# Side-chain replacements in a minibinder against a SnoaL-like enzyme

A binder at this site had to cover hydrophobic side chains on a set of β-strands while accommodating the charged and polar groups among them. The target was a putative SnoaL-like aldol condensation-catalyzing enzyme from Bacteroidota, and the binder was a helical protein of 71 residues. Every gain, loss or lack of change described here, like every structure, was estimated by computation and not measured.

Target sequence: MDNKIFITEGFKKIFGTAEFDEAFLRQLFDTSYIQHVDGKTMGLEEFIQHMKLLKERTQSIHVDFRSVITEGEIVFSNHVVEALMKDGSSSVIQVIAEFRINNGKVYYCDELTHLISGDAASRDLGSAH

Starting binder: DKKLTVRDYREYFQALKRGKQELLESGDKEAARARLFEALKDKADELARRNGMSPDEVYRQLEFLVERIIQ

Here is the predicted structure of the unmutated complex.
């Protein structure tokens, strides 16, 4: 499988509906998943709870992959996340991320995020991490 | 056209990550930003030499990592 397509299509499915799909997240992310975001670390269960909260508070999320490169099991992306919150506020966040994939599952992610516009409180939710 | 590898991007990303953390924690933002810029320039020059590329071409390929995050 092309790991570039795996990451970009997986994220479109995660964010393309308002409904939270825990089972799909568990298909995409390995049980050993570790994520680093701006100096913070979380595992799979914390990540799933973070995504649940994100879906509960957002009306819509759009992800634009500006650049994606891959080699072997590593995918490196620059993507922009646009979130419209249920309270009518919005945020635009740039994310630079390294993903590592094995046996069709993501087991590692390391991200830097940058708030382009919007509220600092939206920053935590928009990072999805 | 020569292209940076994922390992090249990862090395630059790691330098950026370290320098961004120092910037967020620093009481002197101007000094921390100058150190970050200098470290990123040194890494980019290394990547240019390693890949037989000009520094300008390296920066063109790394542009998406630099533009917003170091501000």
């Amino acid at each position: 499988m092309d790991n570039k397509i795996f990451i970009t299509e997986g994220f479109k499915k995660i964010f393309g509906t308002a409904e939270f799909d825990e089972a799909f997240l568990r298909q995409l992310f390995d049980t050993s998943y570790i994520q680093h975001v701006d100096g913070k670390t979380m595992g799979l269960e914390e990540f799933i709870q973070h995504m649940k909260l994100l879906k509960e508070r957002t009306q819509s999320i759009h992800v634009d992959f500006r650049s994606v490169i891959t080699e072997g099991e590593i995918v490196f992306s620059n993507h922009v996340v646009e979130a419209l919150m249920k309270d009518g506020s919005s945020s635009v966040i740039q994310v630079i991320a390294e993903f590592r994939i094995n046996n069709g599952k993501v087991y590692y992610c390391d991200e830097l995020t940058h708030l382009i516009s919007g509220d600092a409180a939206s920053r935590d939710l928009g990072s999805a991490h | 056209d020569k292209k940076l590898t994922v390992r090249d991007y990862r090395e630059y990303f790691q330098a950026l990550k370290r320098g961004k953390q120092e910037l967020l924690e620093s009481g002197d933002k101007e000094a921390a930003r100058a150190r970050l810029f200098e470290a990123l320039k040194d890494k980019a020059d290394e990547l240019a030499r390693r890949n037989g590329m000009s520094p300008d071409e390296v920066y063109r390929q790394l542009e998406f990592l630099v533009e917003r995050i170091i501000q």

Each mutant was made from, and compared with, the best binder so far, called the reference. All replacements were in the binder.

## Helix 2 and the start of helix 1

K41R changed a helix 2 lysine that had no lasting contact with the target. The predicted effect was neutral for binding, and the starting design remained the reference. Arginine kept the charge and likewise stayed off the target. A salt bridge appeared between binder Lys20 and target Asp38, without evident benefit.

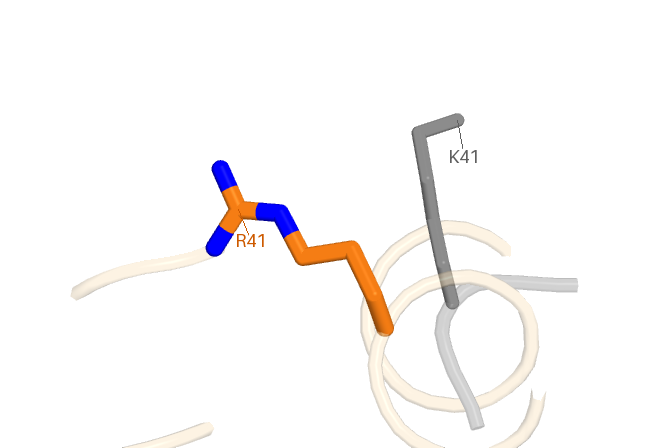
K41R is shown with the old side chain in gray and the new in orange; target residues, blue in close-ups, are too distant to appear. Here and below, any dashes link polar atoms that lie close in one sampled model; the discussion ignores those that don't recur across predictions.

V6I enlarged a helix 1 valine that lay against target Glu71 and Ile74 and made a backbone hydrogen bond to Glu71. The modelled grip on the target tightened, and this mutant became the reference. Ile6 kept those contacts and also reached target Ile69 and Phe76, although binder Arg68 left target Gln94. The extra carbon probably filled the hydrophobic patch more completely.

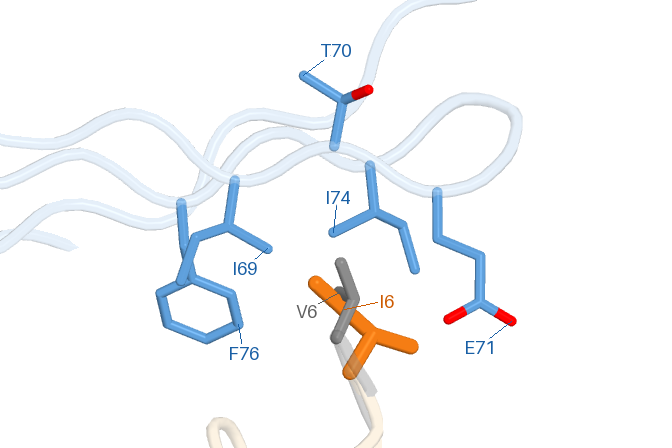
V6I is shown beside target Ile69, Glu71, Ile74 and Phe76.

I6R put a long, charged side chain in place of the isoleucine on that same patch. The variant was predicted to be strongly affinity-lowering, so Ile6 stayed. No reliable bound arrangement emerged, leaving no new contacts to inspect. A plausible cost was placing a charge against nonpolar surface, even with target Glu71 nearby.

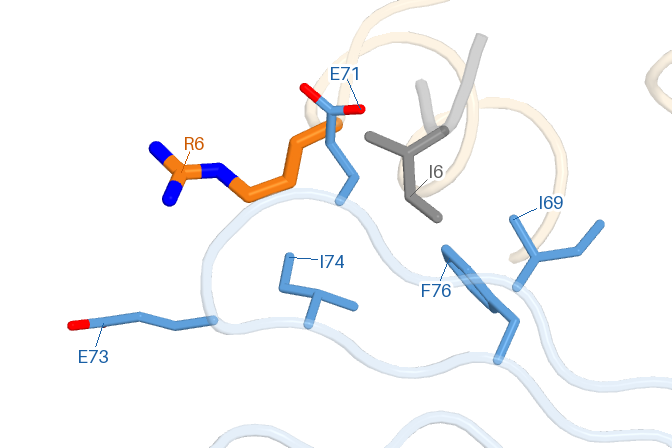
I6R is shown with target Ile69, Glu71, Glu73, Ile74 and Phe76.

## The C-terminal loop and the face of helix 1

V66T and R68N came together. Binder Val66, in helix 3, had no regular partner on the target, while Arg68, in the following loop, touched target Ile116 and made a backbone hydrogen bond to target His114. The computed effect was favorable for binding, and both replacements entered the reference.

Thr66 also lacked a partner, but Asn68 kept the backbone bond and added a hydrogen bond to target Gln94. Elsewhere, binder Arg10 met target Ile74, binder Phe64 met target Phe76, and binder Glu67 hydrogen-bonded to target Asn78. A short amide may have suited this polar spot, though neither replacement could be credited alone.

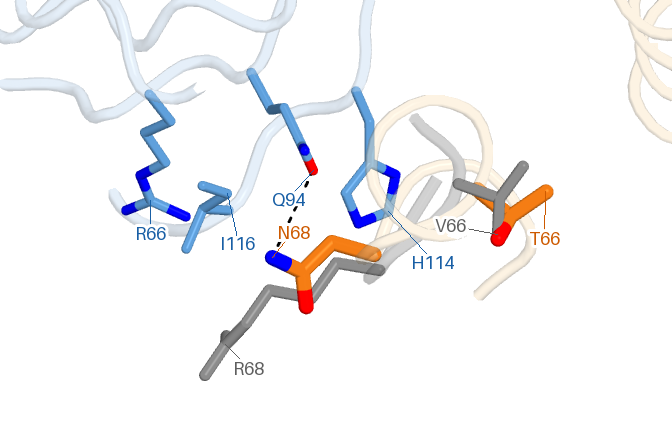
R68N and V66T are shown with target Arg66, Gln94, His114 and Ile116.

Y9K replaced a helix 1 tyrosine that rested on target Ile69 and Phe76. The predicted grip loosened, and Tyr9 was retained. Lysine still reached target Ile69 but not Phe76, suggesting that a thin, flexible chain could not cover what the ring had. Binder Glu67 also lost its bond to target Asn78, and the binder's own Ile69 came off target Thr113.

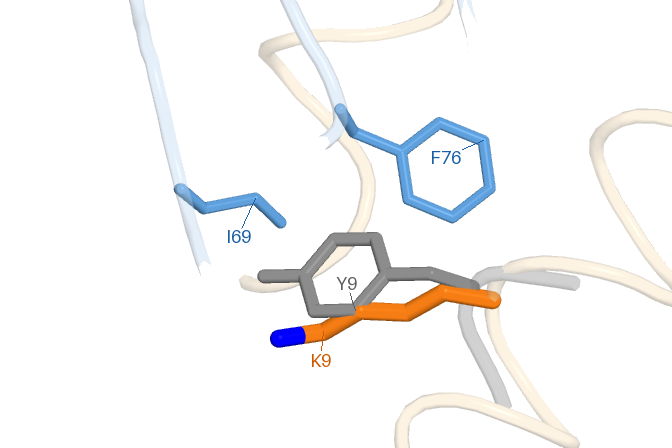
Y9K is shown next to target Ile69 and Phe76.

The next mutant combined F13K and E67Q. Phe13, in helix 1, lay across target Phe76, Ile96, Glu98, Asp110 and Leu112. Glu67, in the loop, made a salt bridge to target Arg66, a hydrogen bond to target Asn78 and a backbone bond to target Gln94. The pair was computed to be affinity-lowering and was dropped.

Lys13 formed a salt bridge with target Asp110 and a hydrogen bond to its backbone, but packed only against target Phe76 and Ile96. Gln67 kept just the backbone bond, and several contacts shifted elsewhere. The new ion pair apparently did not repay the losses, although the cost could not be divided between the replacements.

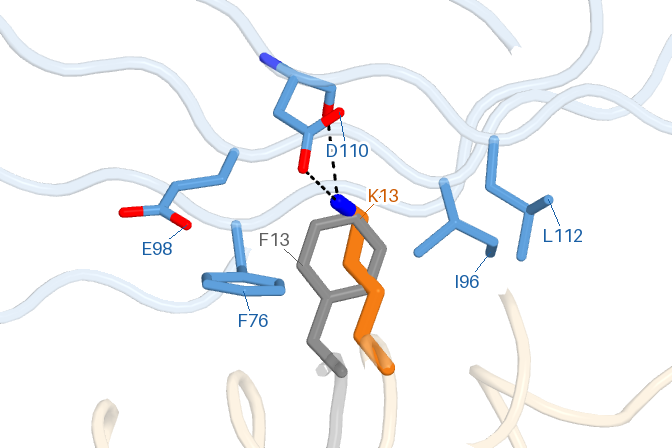
F13K is shown among target Phe76, Ile96, Glu98, Asp110 and Leu112.

Q21L changed a glutamine farther along helix 1 that only grazed target Asp38. The predicted effect was strongly favorable for binding, and Leu21 joined the reference. Leucine settled against Asp38 and Gly39 in a target loop, while the backbone bonds from binder Glu67 to target Gln94 and from binder Asn68 to target His114 were lost. Glycine leaves its backbone accessible, so this loop may have offered a close-fitting surface for a nonpolar side chain despite the neighboring charge.

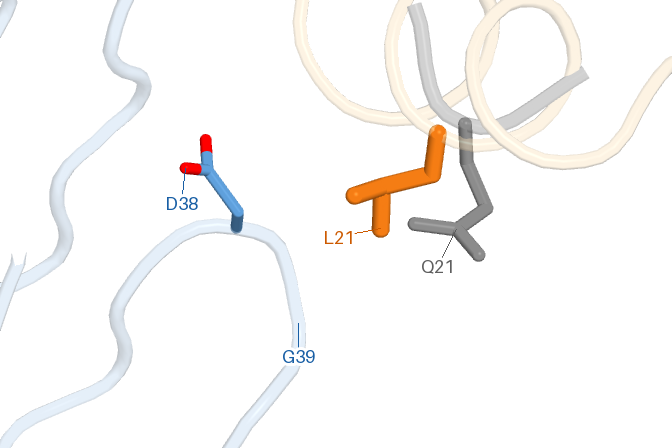
Q21L is shown with target Asp38 and Gly39.

## Helix 3 and the N-terminal end

F64T removed a helix 3 ring that spanned target Ser67, Ile69, Phe76, Ser77 and Asn78, at a position that also made a backbone hydrogen bond to Asn78. The modelled grip loosened sharply, and the reference stood. Thr64 kept the backbone bond and hydrogen-bonded to target Ser67, but the packing vanished, as did the links from binder Glu67 to target Arg66 and Asn78. Threonine was probably too small and polar to cover this surface.

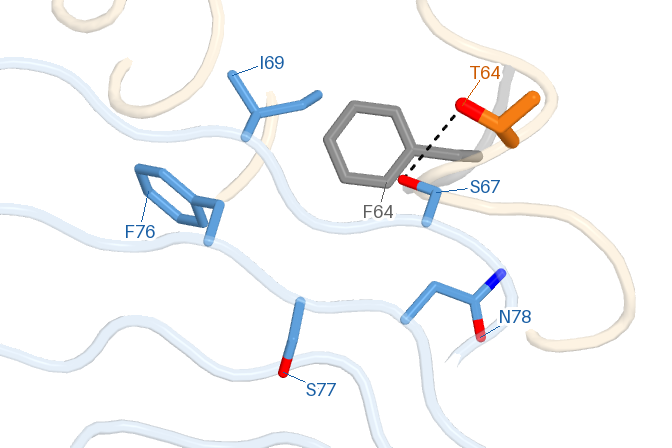
F64T is shown with target Ser67, Ile69, Phe76, Ser77 and Asn78.

F64H exchanged the same broadly packed phenylalanine for a smaller, polar ring. This variant was predicted to be strongly affinity-lowering, and Phe64 stayed. His64 held the backbone bond but packed only against target Ser67, while binder Asn68 regained its backbone bond to target His114. Together with threonine, this suggested that the position needed hydrophobic bulk, which aromaticity alone did not supply.

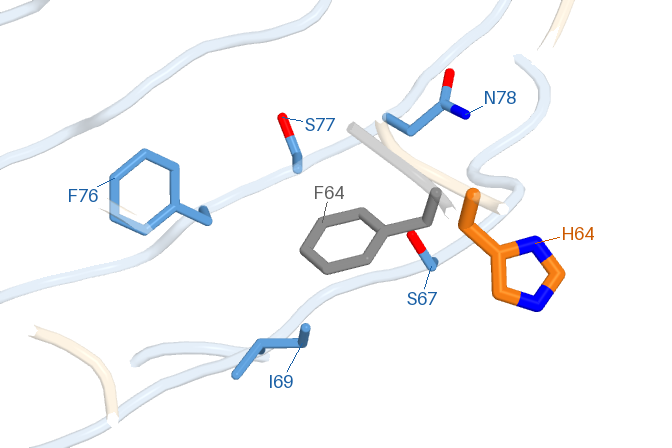
F64H is shown beside target Ser67, Ile69, Phe76, Ser77 and Asn78.

I6R was then made in the current reference, where Ile6 touched target Glu71, Ile74 and Phe76 and retained its backbone bond to Glu71. The computed effect was unfavorable for binding, and the mutant was set aside. Arg6 lay against target Glu71 alone, with neither the backbone bond nor a salt bridge. Binder Phe64 lost its packing with target Asn78, while binder Ile69 gained a backbone bond to target Gln94. The abandoned hydrophobic contacts supported a preference for a nonpolar residue at position 6.

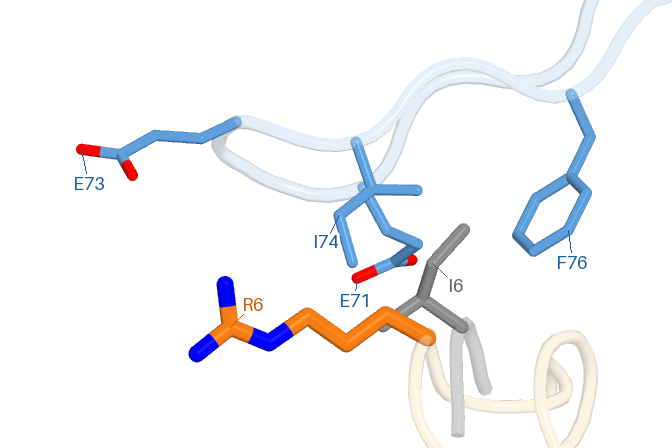
I6R is shown with target Glu71, Glu73, Ile74 and Phe76.

Y59A trimmed a helix 3 tyrosine that made no persistent target contact. The predicted grip tightened, and Ala59 was carried into the reference. Alanine did not engage the target either, so the contacts did not explain the gain.

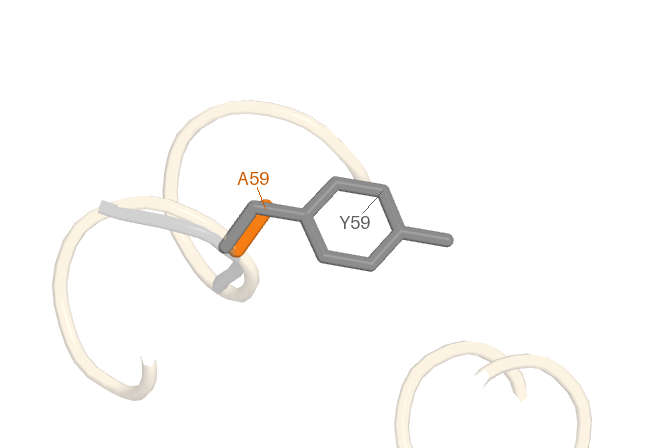
Y59A is shown with no target residue near enough to draw.

D1M replaced the binder's N-terminal aspartate, which had no settled contact with the target. The variant was modelled as affinity-lowering and was not kept. Met1 found no partner either, and the interface offered no reason for the decline.

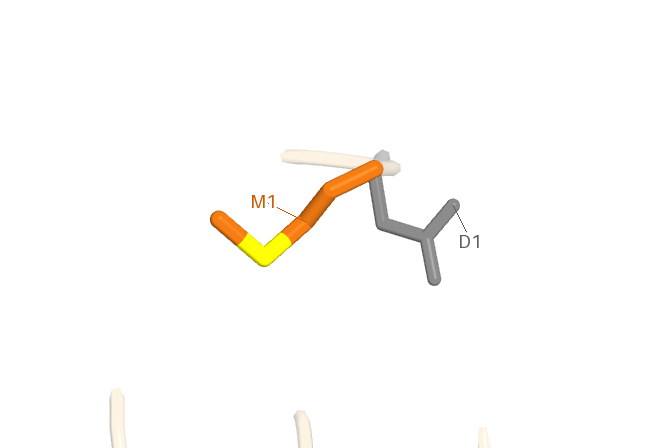
D1M is shown without any target residue in drawing range.

## The interface margins and helix 2

N68L substituted a nonpolar side chain of similar size for the loop asparagine that touched and hydrogen-bonded to target Gln94. The predicted effect was unfavorable for binding, so Asn68 remained. Leu68 packed against target Gln94 and Ile116 and made a backbone bond to target His114, and binder Lys20 bonded to the backbone of target Thr113. Like the original arginine, however, leucine lacked the hydrogen bond to Gln94, which may have mattered more than added packing.

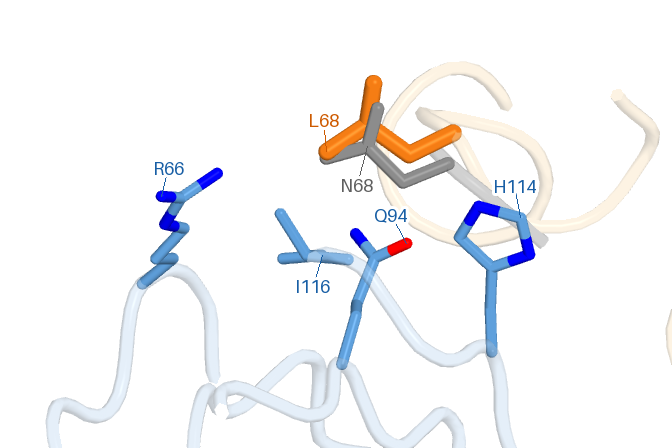
N68L is shown among target Arg66, Gln94, His114 and Ile116.

T5S and E38Q were made together. Binder Thr5, just before helix 1, brushed target Glu71, and binder Glu38, in helix 2, had no sustained target contact. The computed grip neither tightened nor loosened, and the reference was unchanged. Ser5 still only skimmed Glu71 and Gln38 stayed unengaged, although binder Leu65 now touched target Ile96. Both replacements were probably too mild and peripheral to matter.

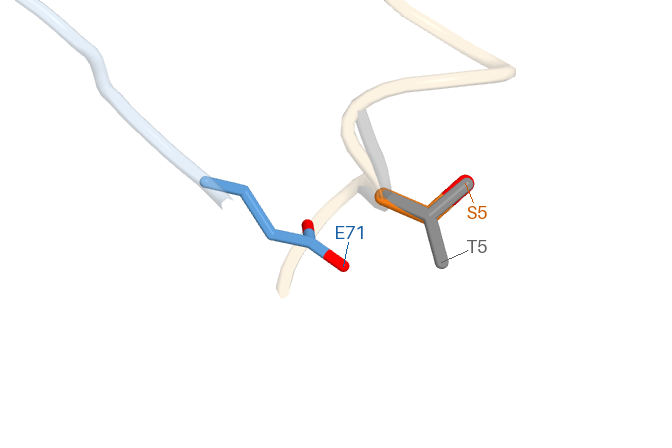
T5S is shown beside target Glu71.

L24H changed a helix 1 leucine in marginal contact with target Asp38. The variant was predicted to be affinity-lowering, and Leu24 was retained. His24 made no consistent target contact, but so small a loss hardly explained the result. Histidine's weaker tendency to form a helix may have contributed.

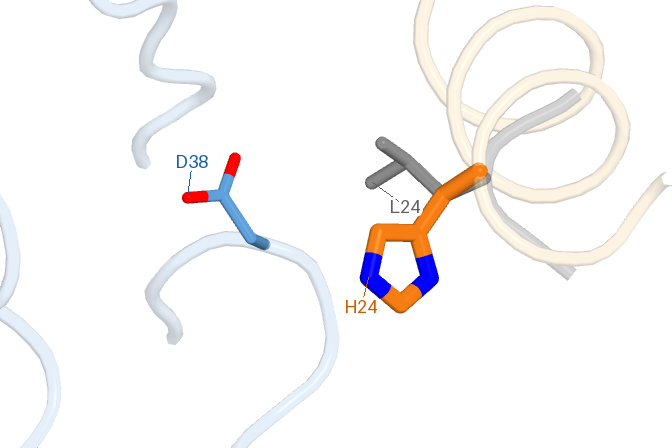
L24H is shown with target Asp38.

E38Q on its own removed the charge of the helix 2 glutamate, which had no stable partner on the target. The modelled effect was neutral for binding, and the replacement was not adopted. Binder Gln38 again stayed out of the interface, and the result suggested that T5S had also done little in the paired mutant.

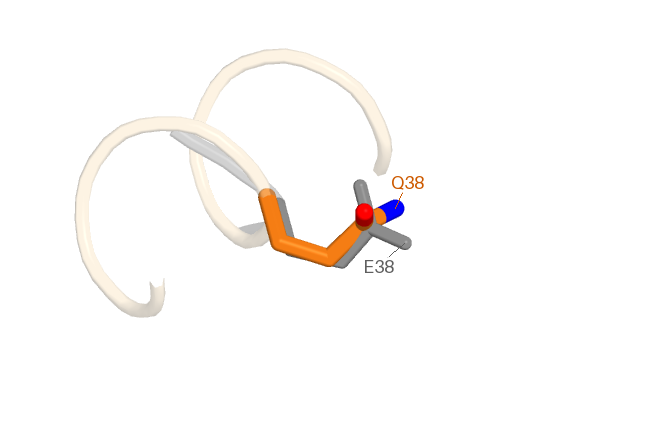
E38Q is shown with no target residue close enough to appear.

## The whole interface

The best design overall carried V6I, Q21L, Y59A, V66T and R68N. It was predicted to bind far better than the starting binder, and its interface was modelled with confidence.

Final binder: DKKLTIRDYREYFQALKRGKLELLESGDKEAARARLFEALKDKADELARRNGMSPDEVARQLEFLTENIIQ

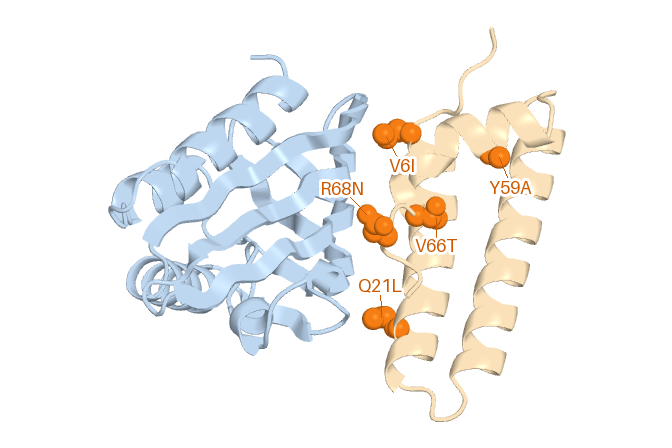
The final complex is shown with the target in pale blue, the binder in pale orange and the side chains that differ from the start as orange spheres.

The predictions favored broad hydrophobic coverage of the target's strands. This meant isoleucine at binder position 6 against target Ile74 and Phe76, with the large rings of binder Tyr9 and especially Phe64 over target Ile69 and Phe76. Binder Phe13, changed only in a pair, and the untested binder Leu16 and Ile69 extended that cover around target Ile96 and Leu112. Leucine at position 21, against the target's Asp38–Gly39 loop, gave the largest predicted gain.

Around this core, the favored design had matched polar partners, with binder Asn68 hydrogen-bonded to target Gln94. Binder Arg10, Lys17 and Glu67 formed salt bridges with target Glu98, Asp110 and Arg66, respectively, though none of these was tested alone. The predictions also preferred Ala59, Asp1 and Leu24 in the binder to the alternatives tried, for reasons the contacts left unclear. They argued against positive charges at positions 6 and 9, and possibly 13, against smaller polar residues at 64, and against trading the amide at 68 for extra nonpolar contact.